Student: Which surface of the target does this 88-residue minibinder cover? The target is the FAD-binding FR-type domain of NADH-cytochrome b5 reductase 1 from Lodderomyces elongisporus.

Target sequence: DKFQKFPLISKTQVSHNSAIYRFGLPNPTDTLNLPIGQHISIGTIIDGKEVVRSYTPISLGDQQGHFDLLIKTYENGNISRHVAEKQVGDFVEIRGPKGFFTYT

Starting binder: SEEDEPGTISLLESEKDSPEERQKQREEYLNLLRQMKARGKIRPLGKRRLKVILTTSSGQKFIFNLKFKSEKDRERFKRKLRKIIKNQ

Co-folded model of the target and the binder:
């Protein structure tokens, strides 16, 4: 329900404006709890306003230690450009439905 | 500008990319599909597009809208894609 920070651990280009963004989980055996048909959201503040966009992870539901998003960068897209500007090691704020991921 | 719905991804090839860059990007997309271990179908649209509808083993659905620089590239990629889906 709240945004949590996840580190970007790799970026793999699959077209001139689309890439697979891999985000790390704290422990190598961690998994996400994302029910079928649900999606997660990336958020940030732009010009004093919260901007949010939803994505479906492309990684398998039982994937451990990370999750992947395939994101197309749109010329005037707020979130897609925000993510495209991140470097490996930077954090991105992501939320999902209740219980999506719980620290401790 | 317009963004896709969750689970729908549009991948458009750019004429500004070199042939080497396009080939690398195509191979990375094929690797993604191998990793997904998904079943699905391929719908050619016009001369240069493919609509790829996938369902993963867990039931998650994805729709990819692909557009290639040329019909020749679309046909070559379609053959590779069909082989991958058949072997899933």
């Amino acid at each position: 329900d709240k945004f949590q920070k996840f580190p970007l651990i790799s970026k793999t280009q699959v077209s001139h404006n689309s890439a697979i963004y891999r985000f790390g989980l704290p422990n190598p055996t961690d998994t996400l709890n994302l029910p079928i048909g649900q999606h997660i959201s990336i958020g940030t503040i732009i010009d004093g306003k919260e901007v949010v966009r939803s994505y479906t992870p492309i990684s398998l539901g039982d994937q451990q230690g990370h999750f992947d998003l395939l994101i197309k960068t749109y010329e005037n897209g707020n979130i897609s450009r925000h993510v495209a500007e991140k470097q490996v090691g930077d954090f991105v704020e992501i939320r999902g439905p209740k219980g999506f991921f719980t620290y401790t | 500008s317009e963004e896709d719905e969750p689970g729908t991804i549009s991948l458009l090839e750019s004429e500004k990319d070199s042939p080497e860059e396009r080939q690398k990007q195509r191979e990375e997309y094929l690797n993604l599909l191998r990793q997904m271990k998904a079943r699905g179908k391929i719908r050619p649209l016009g001369k240069r597009r493919l609509k790829v509808i996938l369902t993963t083993s867990s039931g998650q659905k994805f729709i990819f809208n692909l557009k290639f620089k040329s019909e020749k590239d679309r046909e070559r990629f379609k053959r590779k894609l069909r082989k991958i889906i058949k072997n899933q």

Tutor: It covers several strands and their adjoining loops. The target offers a nonpolar patch at Ile20, Ile58 and Leu70, an edge running from Thr12 to His16, and a more polar area around His39, Arg53, Ser54 and Tyr74. All structures and outcomes here are computed, and none has been checked by experiment.

Student: Where does the D4N variant stand relative to the starting design in binding the target?

Tutor: Behind it, as predicted. The binder's Asp4, in the N-terminal loop, makes backbone and side-chain hydrogen bonds to the target's Tyr74. Asparagine has a similar shape but no charge, and with it the binder finds no reliable placement. The carboxylate may be the better hydrogen-bond acceptor here.

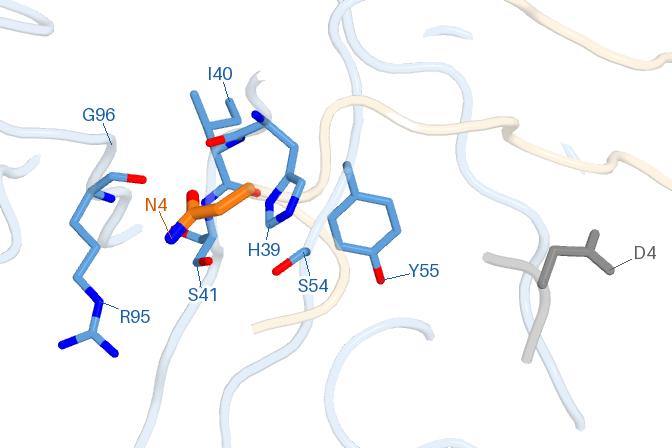
D4N overlaid on the earlier pose, with the old side chain gray, the new one orange, and target residues including His39, Ser54 and Tyr55 blue. Here and below, any dashes link polar atoms that lie close in one sampled model; the text counts only contacts that most of the models share.

Student: How does M36D change binding?

Tutor: It is predicted to erode binding. Met36, on the binder's first helix, rests against the target's Ile58, and with aspartate the complex becomes uncertain. A short, charged side chain is probably a poor partner for that nonpolar surface.

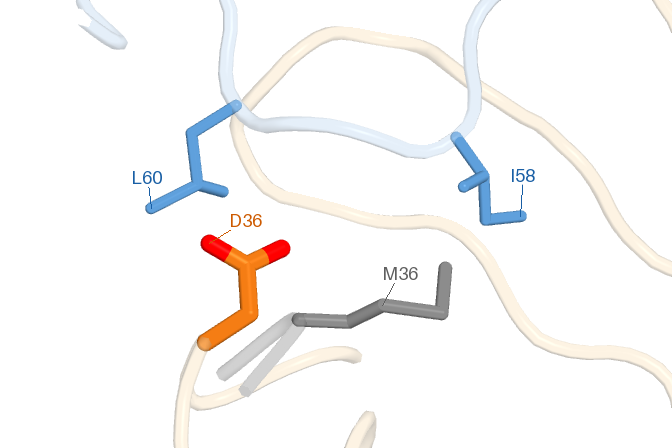
M36D overlaid on the earlier pose, beside the target's Ile58 and Leu60.

Student: Does D4S reduce the binder's affinity?

Tutor: Yes, the prediction is that it does, and no dependable pose emerges. Serine can form hydrogen bonds, but it is shorter than aspartate and neutral, so it may not reproduce the link to the target's Tyr74.

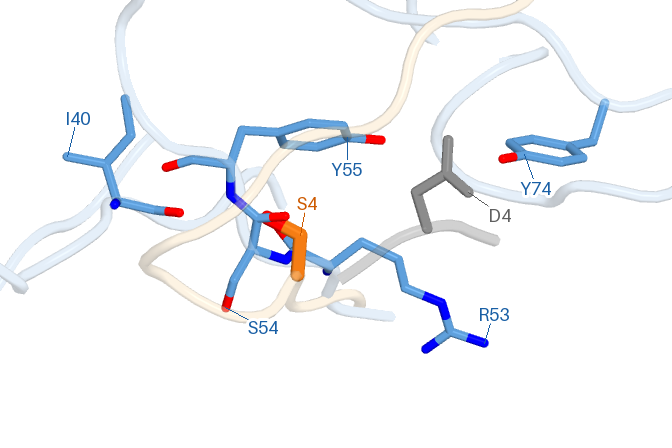
D4S overlaid on the earlier pose, near the target's Arg53, Ser54 and Tyr74.

Student: Does binding get worse or better with L12E?

Tutor: Better, most likely. Position 12, on the binder's first strand, makes a backbone hydrogen bond to the target's His16 with either leucine or glutamate, so the contacts don't explain the gain. L12E is carried forward, and this variant becomes the working design.

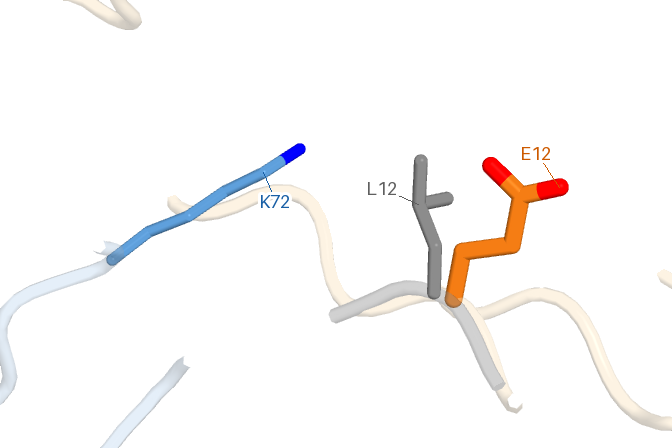
L12E, shown with the target's Lys72.

Student: How would you characterise the effect of D4L on binding?

Tutor: Strongly unfavourable: predicted binding suffers badly. In the working design, the binder's Asp4 makes backbone hydrogen bonds to the target's Arg53 and Tyr74, plus its side-chain bond to Tyr74. Leucine's side chain cannot hydrogen-bond at all, which may be why the binder no longer docks convincingly.

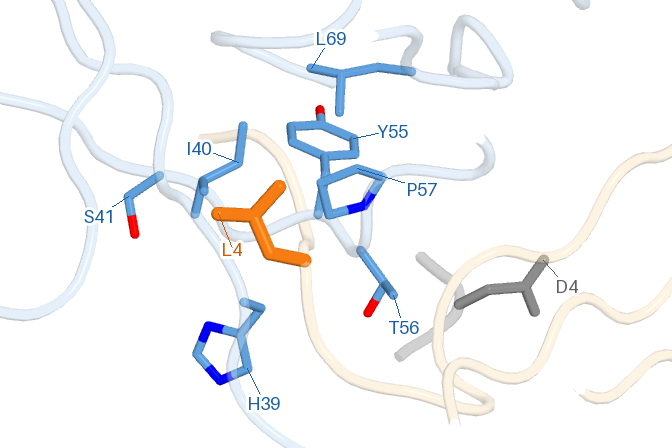
D4L overlaid on the earlier pose, near the target's His39, Tyr55 and Thr56.

Student: Where does D4N stand relative to the working design, now that L12E is present?

Tutor: Far behind it in the prediction, again without a trustworthy pose. Even this close mimic does not stand in for the binder's Asp4 beside the target's Arg53 and Tyr74. All three replacements remove the negative charge, which suggests that the charge matters.

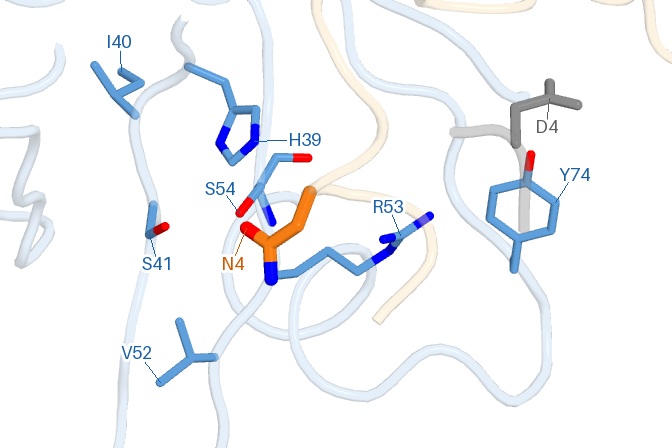
D4N in the L12E background, overlaid on the earlier pose near the target's Arg53, Ser54 and Tyr74.

Student: Briefly, what does Q25Y do to binding?

Tutor: It boosts predicted binding greatly. Gln25, on the binder's first helix, lies against the target's Val14 and Ser15, whereas tyrosine spans Gln13, Val14, Ser15 and His16. Its broad, flat ring plausibly covers this edge more fully. The binder's Leu11 also gains contact with the target's Val14, although its Glu12 loses the backbone bond to His16. The working design now carries L12E+Q25Y.

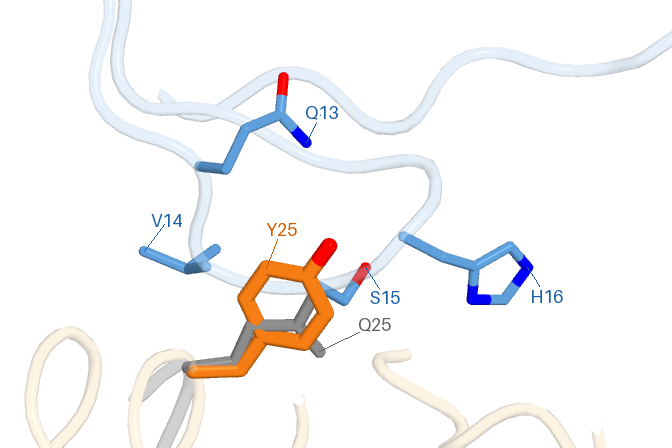
Q25Y, shown with the target's Gln13, Val14, Ser15 and His16.

Student: Does E28K lower affinity for the target?

Tutor: Yes, it is expected to. Glu28, about one helical turn from Tyr25 in the binder, sits against the target's Thr12. Lysine only grazes the target's Thr12, Gln13 and Val14, and the binder's Leu11 loses its contact with Val14. The longer, positive side chain may unsettle the packing along this edge.

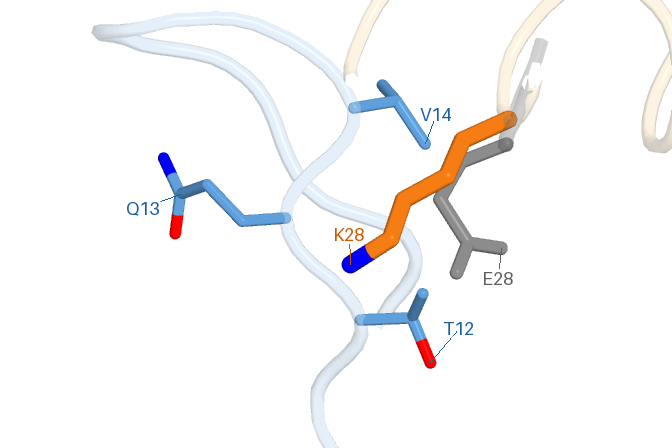
E28K, shown with the target's Thr12, Gln13 and Val14.

Student: Is binding worse or better with S14G?

Tutor: Much worse, most likely. The binder's Ser14, in a loop, leans on the target's His16, and glycine makes a backbone hydrogen bond to it instead. Elsewhere, the binder's Ile9 gains contact with the target's Lys72, and its Phe62 with Leu70. However, the binder's Glu3 loses its packing on the target's Tyr74, Asp4 its backbone bond to Tyr74, and Pro6 its contact with Tyr55. Glycine's flexibility may let the whole N-terminal stretch slip.

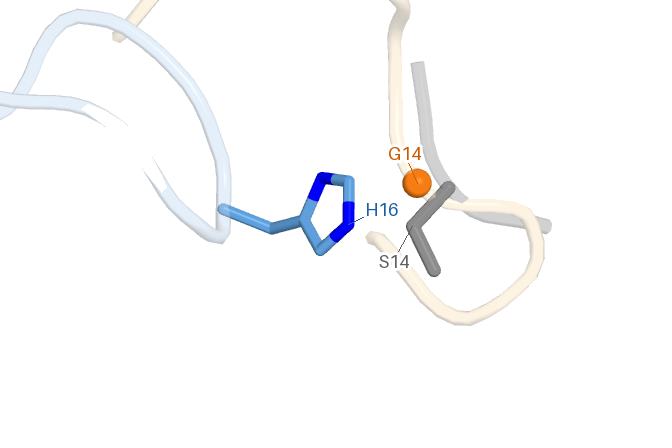
S14G, shown with the target's His16.

Student: How would you describe the effect of P6F?

Tutor: Neutral: modelled binding is essentially unaltered. Pro6, in the binder's N-terminal loop, nestles against the target's His39, Ser54 and Tyr55, and phenylalanine keeps the first two. The binder's Glu3 loses its salt bridge to the target's Arg53, and its Asp4 loses the backbone bond to Tyr74. The ring seems to be tolerated, but the mutation is not kept.

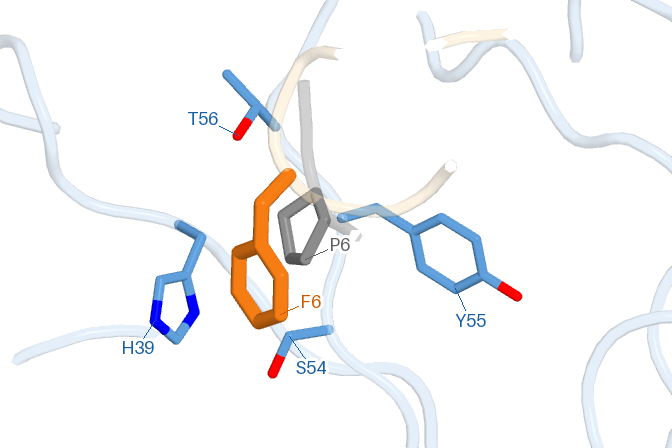
P6F, shown with the target's His39, Ser54, Tyr55 and Thr56.

Student: Where does P6Y stand against the working design?

Tutor: Level with it, by prediction. Tyrosine meets the target's His39, Ser54 and Tyr55, just as proline does. The larger ring reaches no new partners, which may be why it brings no gain. The binder keeps Pro6.

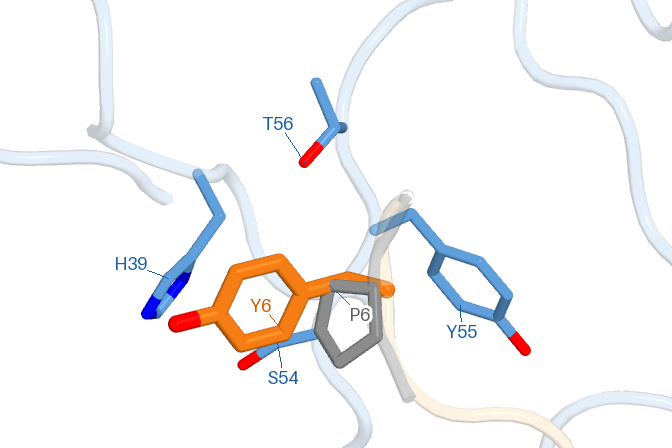
P6Y, shown with the target's His39, Ser54, Tyr55 and Thr56.

Student: In short, how does E28A change binding?

Tutor: It leaves predicted binding about as it is. Alanine touches the target's Val14 where glutamate touches Thr12, and the binder's Glu3 gains a backbone hydrogen bond to the target's Arg53 and a hydrogen bond to Ser80. The negative charge at binder position 28 therefore looks dispensable, and lysine's penalty probably comes from its own length or charge. Glu28 stays.

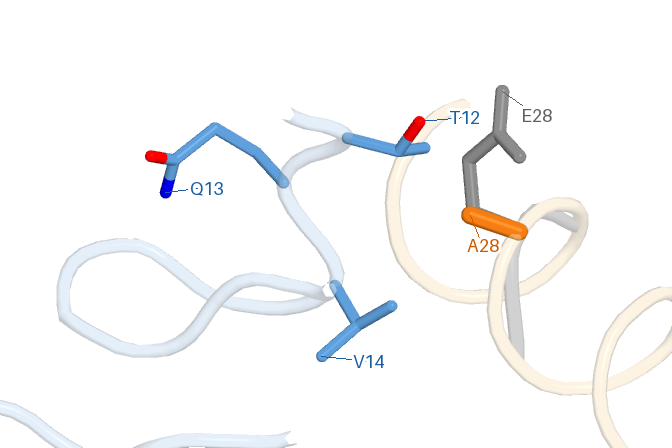
E28A, shown with the target's Thr12, Gln13 and Val14.

Student: Does E2G reduce affinity?

Tutor: No, computed affinity stays about the same. Near the tip of the binder, glutamate and glycine alike only brush the target's Tyr74, so there is presumably little to lose. The binder's Glu3 picks up a hydrogen bond to the target's Ser80 without evident benefit, and the mutation is left out.

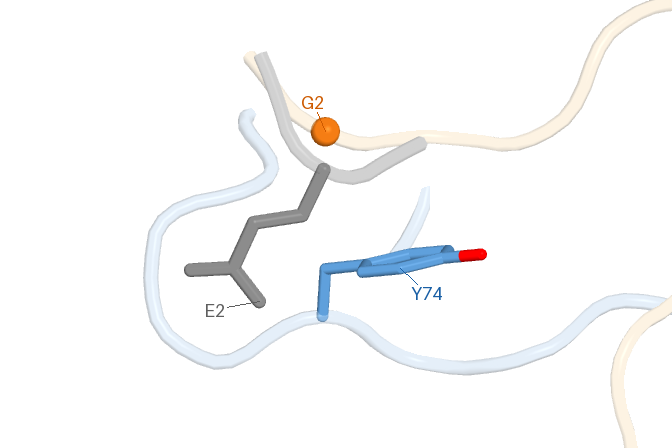
E2G, shown with the target's Tyr74.

Student: Does Y25T make binding worse or better?

Tutor: Far worse, according to the prediction. The binder's Tyr25 covers the target from Gln13 to His16, but threonine reaches only Ser15. The binder's Tyr29 comes to rest on the target's Val14, while its Leu11, Glu28 and Leu32 lose contact with the target's Val14, Thr12 and Ile20, respectively. The large ring seems to help seat its neighbours too.

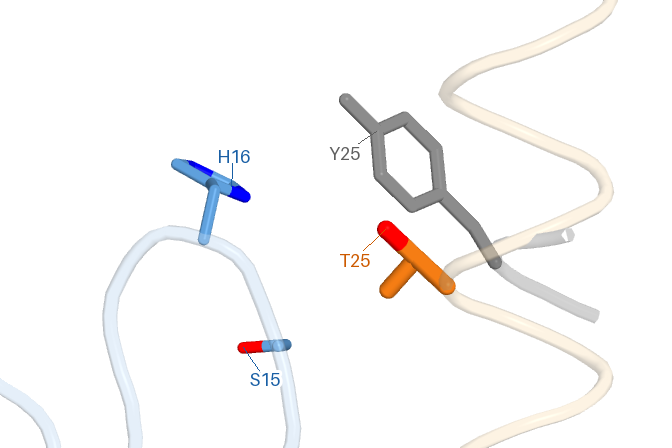
Y25T, with the old binder overlaid on the new pose beside the target's Ser15 and His16.

Student: How would you characterise F64Y?

Tutor: Very unfavourable: binding is expected to suffer greatly. Phe64, on the binder's fourth strand, presses against the target's Leu70. Tyrosine adds only a hydroxyl, yet the binder's placement becomes doubtful. That polar group may be crowded, or buried without a hydrogen-bond partner.

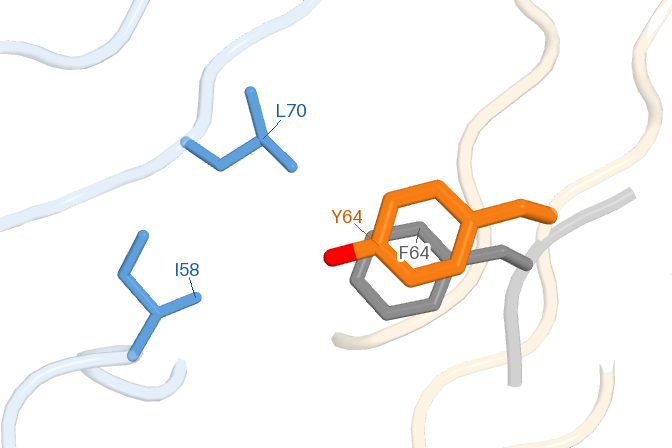
F64Y, shown with the target's Ile58 and Leu70.

Student: Where does Y25V stand relative to the working design?

Tutor: Far behind it in predicted binding. Tyrosine's coverage of the target's Gln13 to His16 gives way to no settled pose at all. Nonpolar character alone is apparently not enough at binder position 25. Valine, like threonine, is short and branches close to the backbone, so it offers little reach and suits a helix less well.

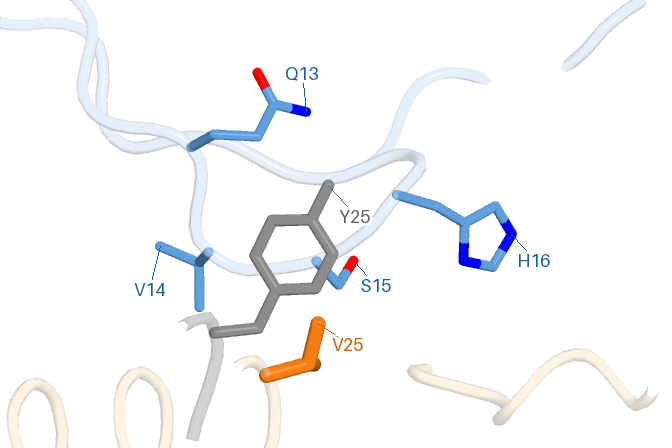
Y25V, shown with the target's Gln13, Val14, Ser15 and His16.

Student: What does D17S do to binding?

Tutor: It sharply erodes predicted binding. Asp17, in a binder loop, only skims the target's His16. Serine makes no consistent contact with the target, and the binder shifts position. So slight a contact hardly explains so large a loss, though aspartate may help shape the loop.

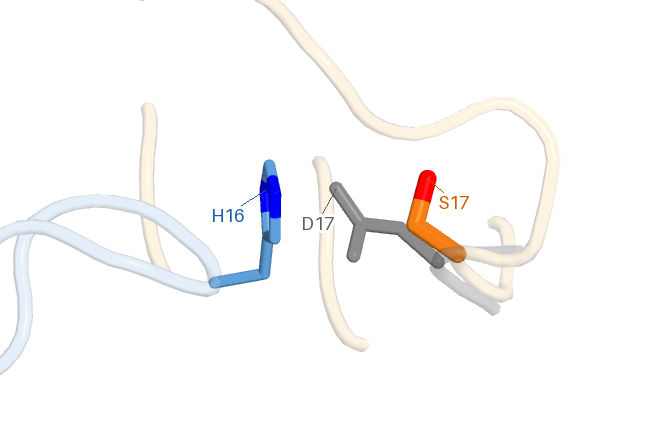
D17S, shown with the target's His16.

Student: Does Q88L weaken affinity?

Tutor: No, it is predicted to leave it much as it is. This is the binder's last residue, and neither glutamine nor leucine stays in contact with the target. A backbone hydrogen bond from the binder's Ser10 to the target's Lys72 disappears at no apparent cost. The working design is unchanged.

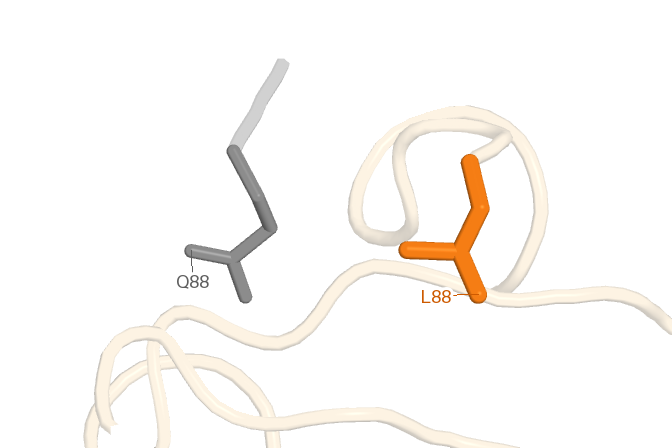
Q88L, with the old binder overlaid on the new pose and no target residue near enough to draw.

Student: Does binding get worse or better with E3Y?

Tutor: Most likely neither. The binder's Glu3 forms a salt bridge with the target's Arg53 and rests against Tyr74, whereas tyrosine simply lies against Arg53. Aromatic rings pack well on arginine, which may offset the lost charge pair. Glu3 is retained.

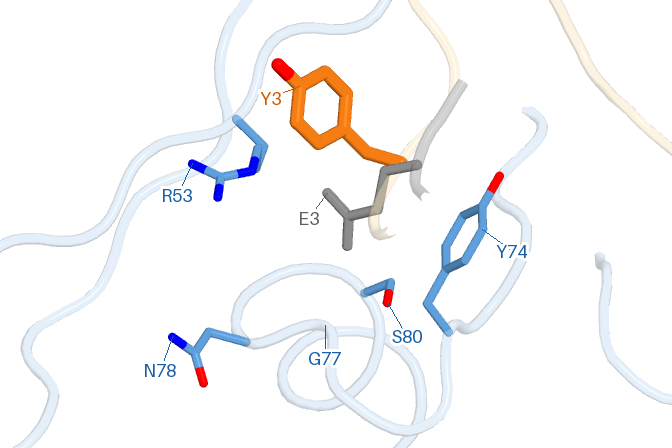
E3Y, shown with the target's Arg53, Tyr74 and Ser80.

Student: Which design is best overall?

Tutor: The one with L12E+Q25Y. It is predicted to bind far better than the starting design, with a confidently modelled interface, and Q25Y makes the larger step.

Final binder: SEEDEPGTISLEESEKDSPEERQKYREEYLNLLRQMKARGKIRPLGKRRLKVILTTSSGQKFIFNLKFKSEKDRERFKRKLRKIIKNQ

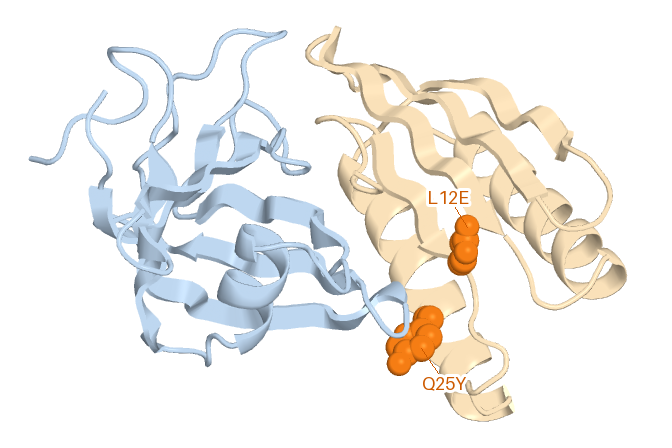
The whole final complex, with the target pale blue, the binder pale orange, and the side chains changed by L12E+Q25Y as orange spheres.

Student: So what does this target want from a binder?

Tutor: The predictions favour a large aromatic side chain at binder position 25, with tyrosine lying across the target's Gln13 to His16, and aspartate at position 4, hydrogen-bonded to the target's Tyr74. On the nonpolar patch, they favour the binder's Met36 against the target's Ile58, and its Phe64 against Leu70. The binder's Ile9, Leu32 and Phe62 also sit on that patch, although no variant tests them.

They also favour keeping Ser14 and Asp17 in the binder loop by the target's His16, and glutamate over leucine at binder position 12, for reasons the contacts leave unclear. Binder positions 2, 3, 6 and 88 tolerate the replacements tried, and position 28 accepts alanine.

In the binder, the predictions argue against neutral replacements for Asp4, short branched residues at 25, glycine at 14, serine at 17, lysine at 28, and added charge or polarity at 36 and 64, where it faces the target's nonpolar patch.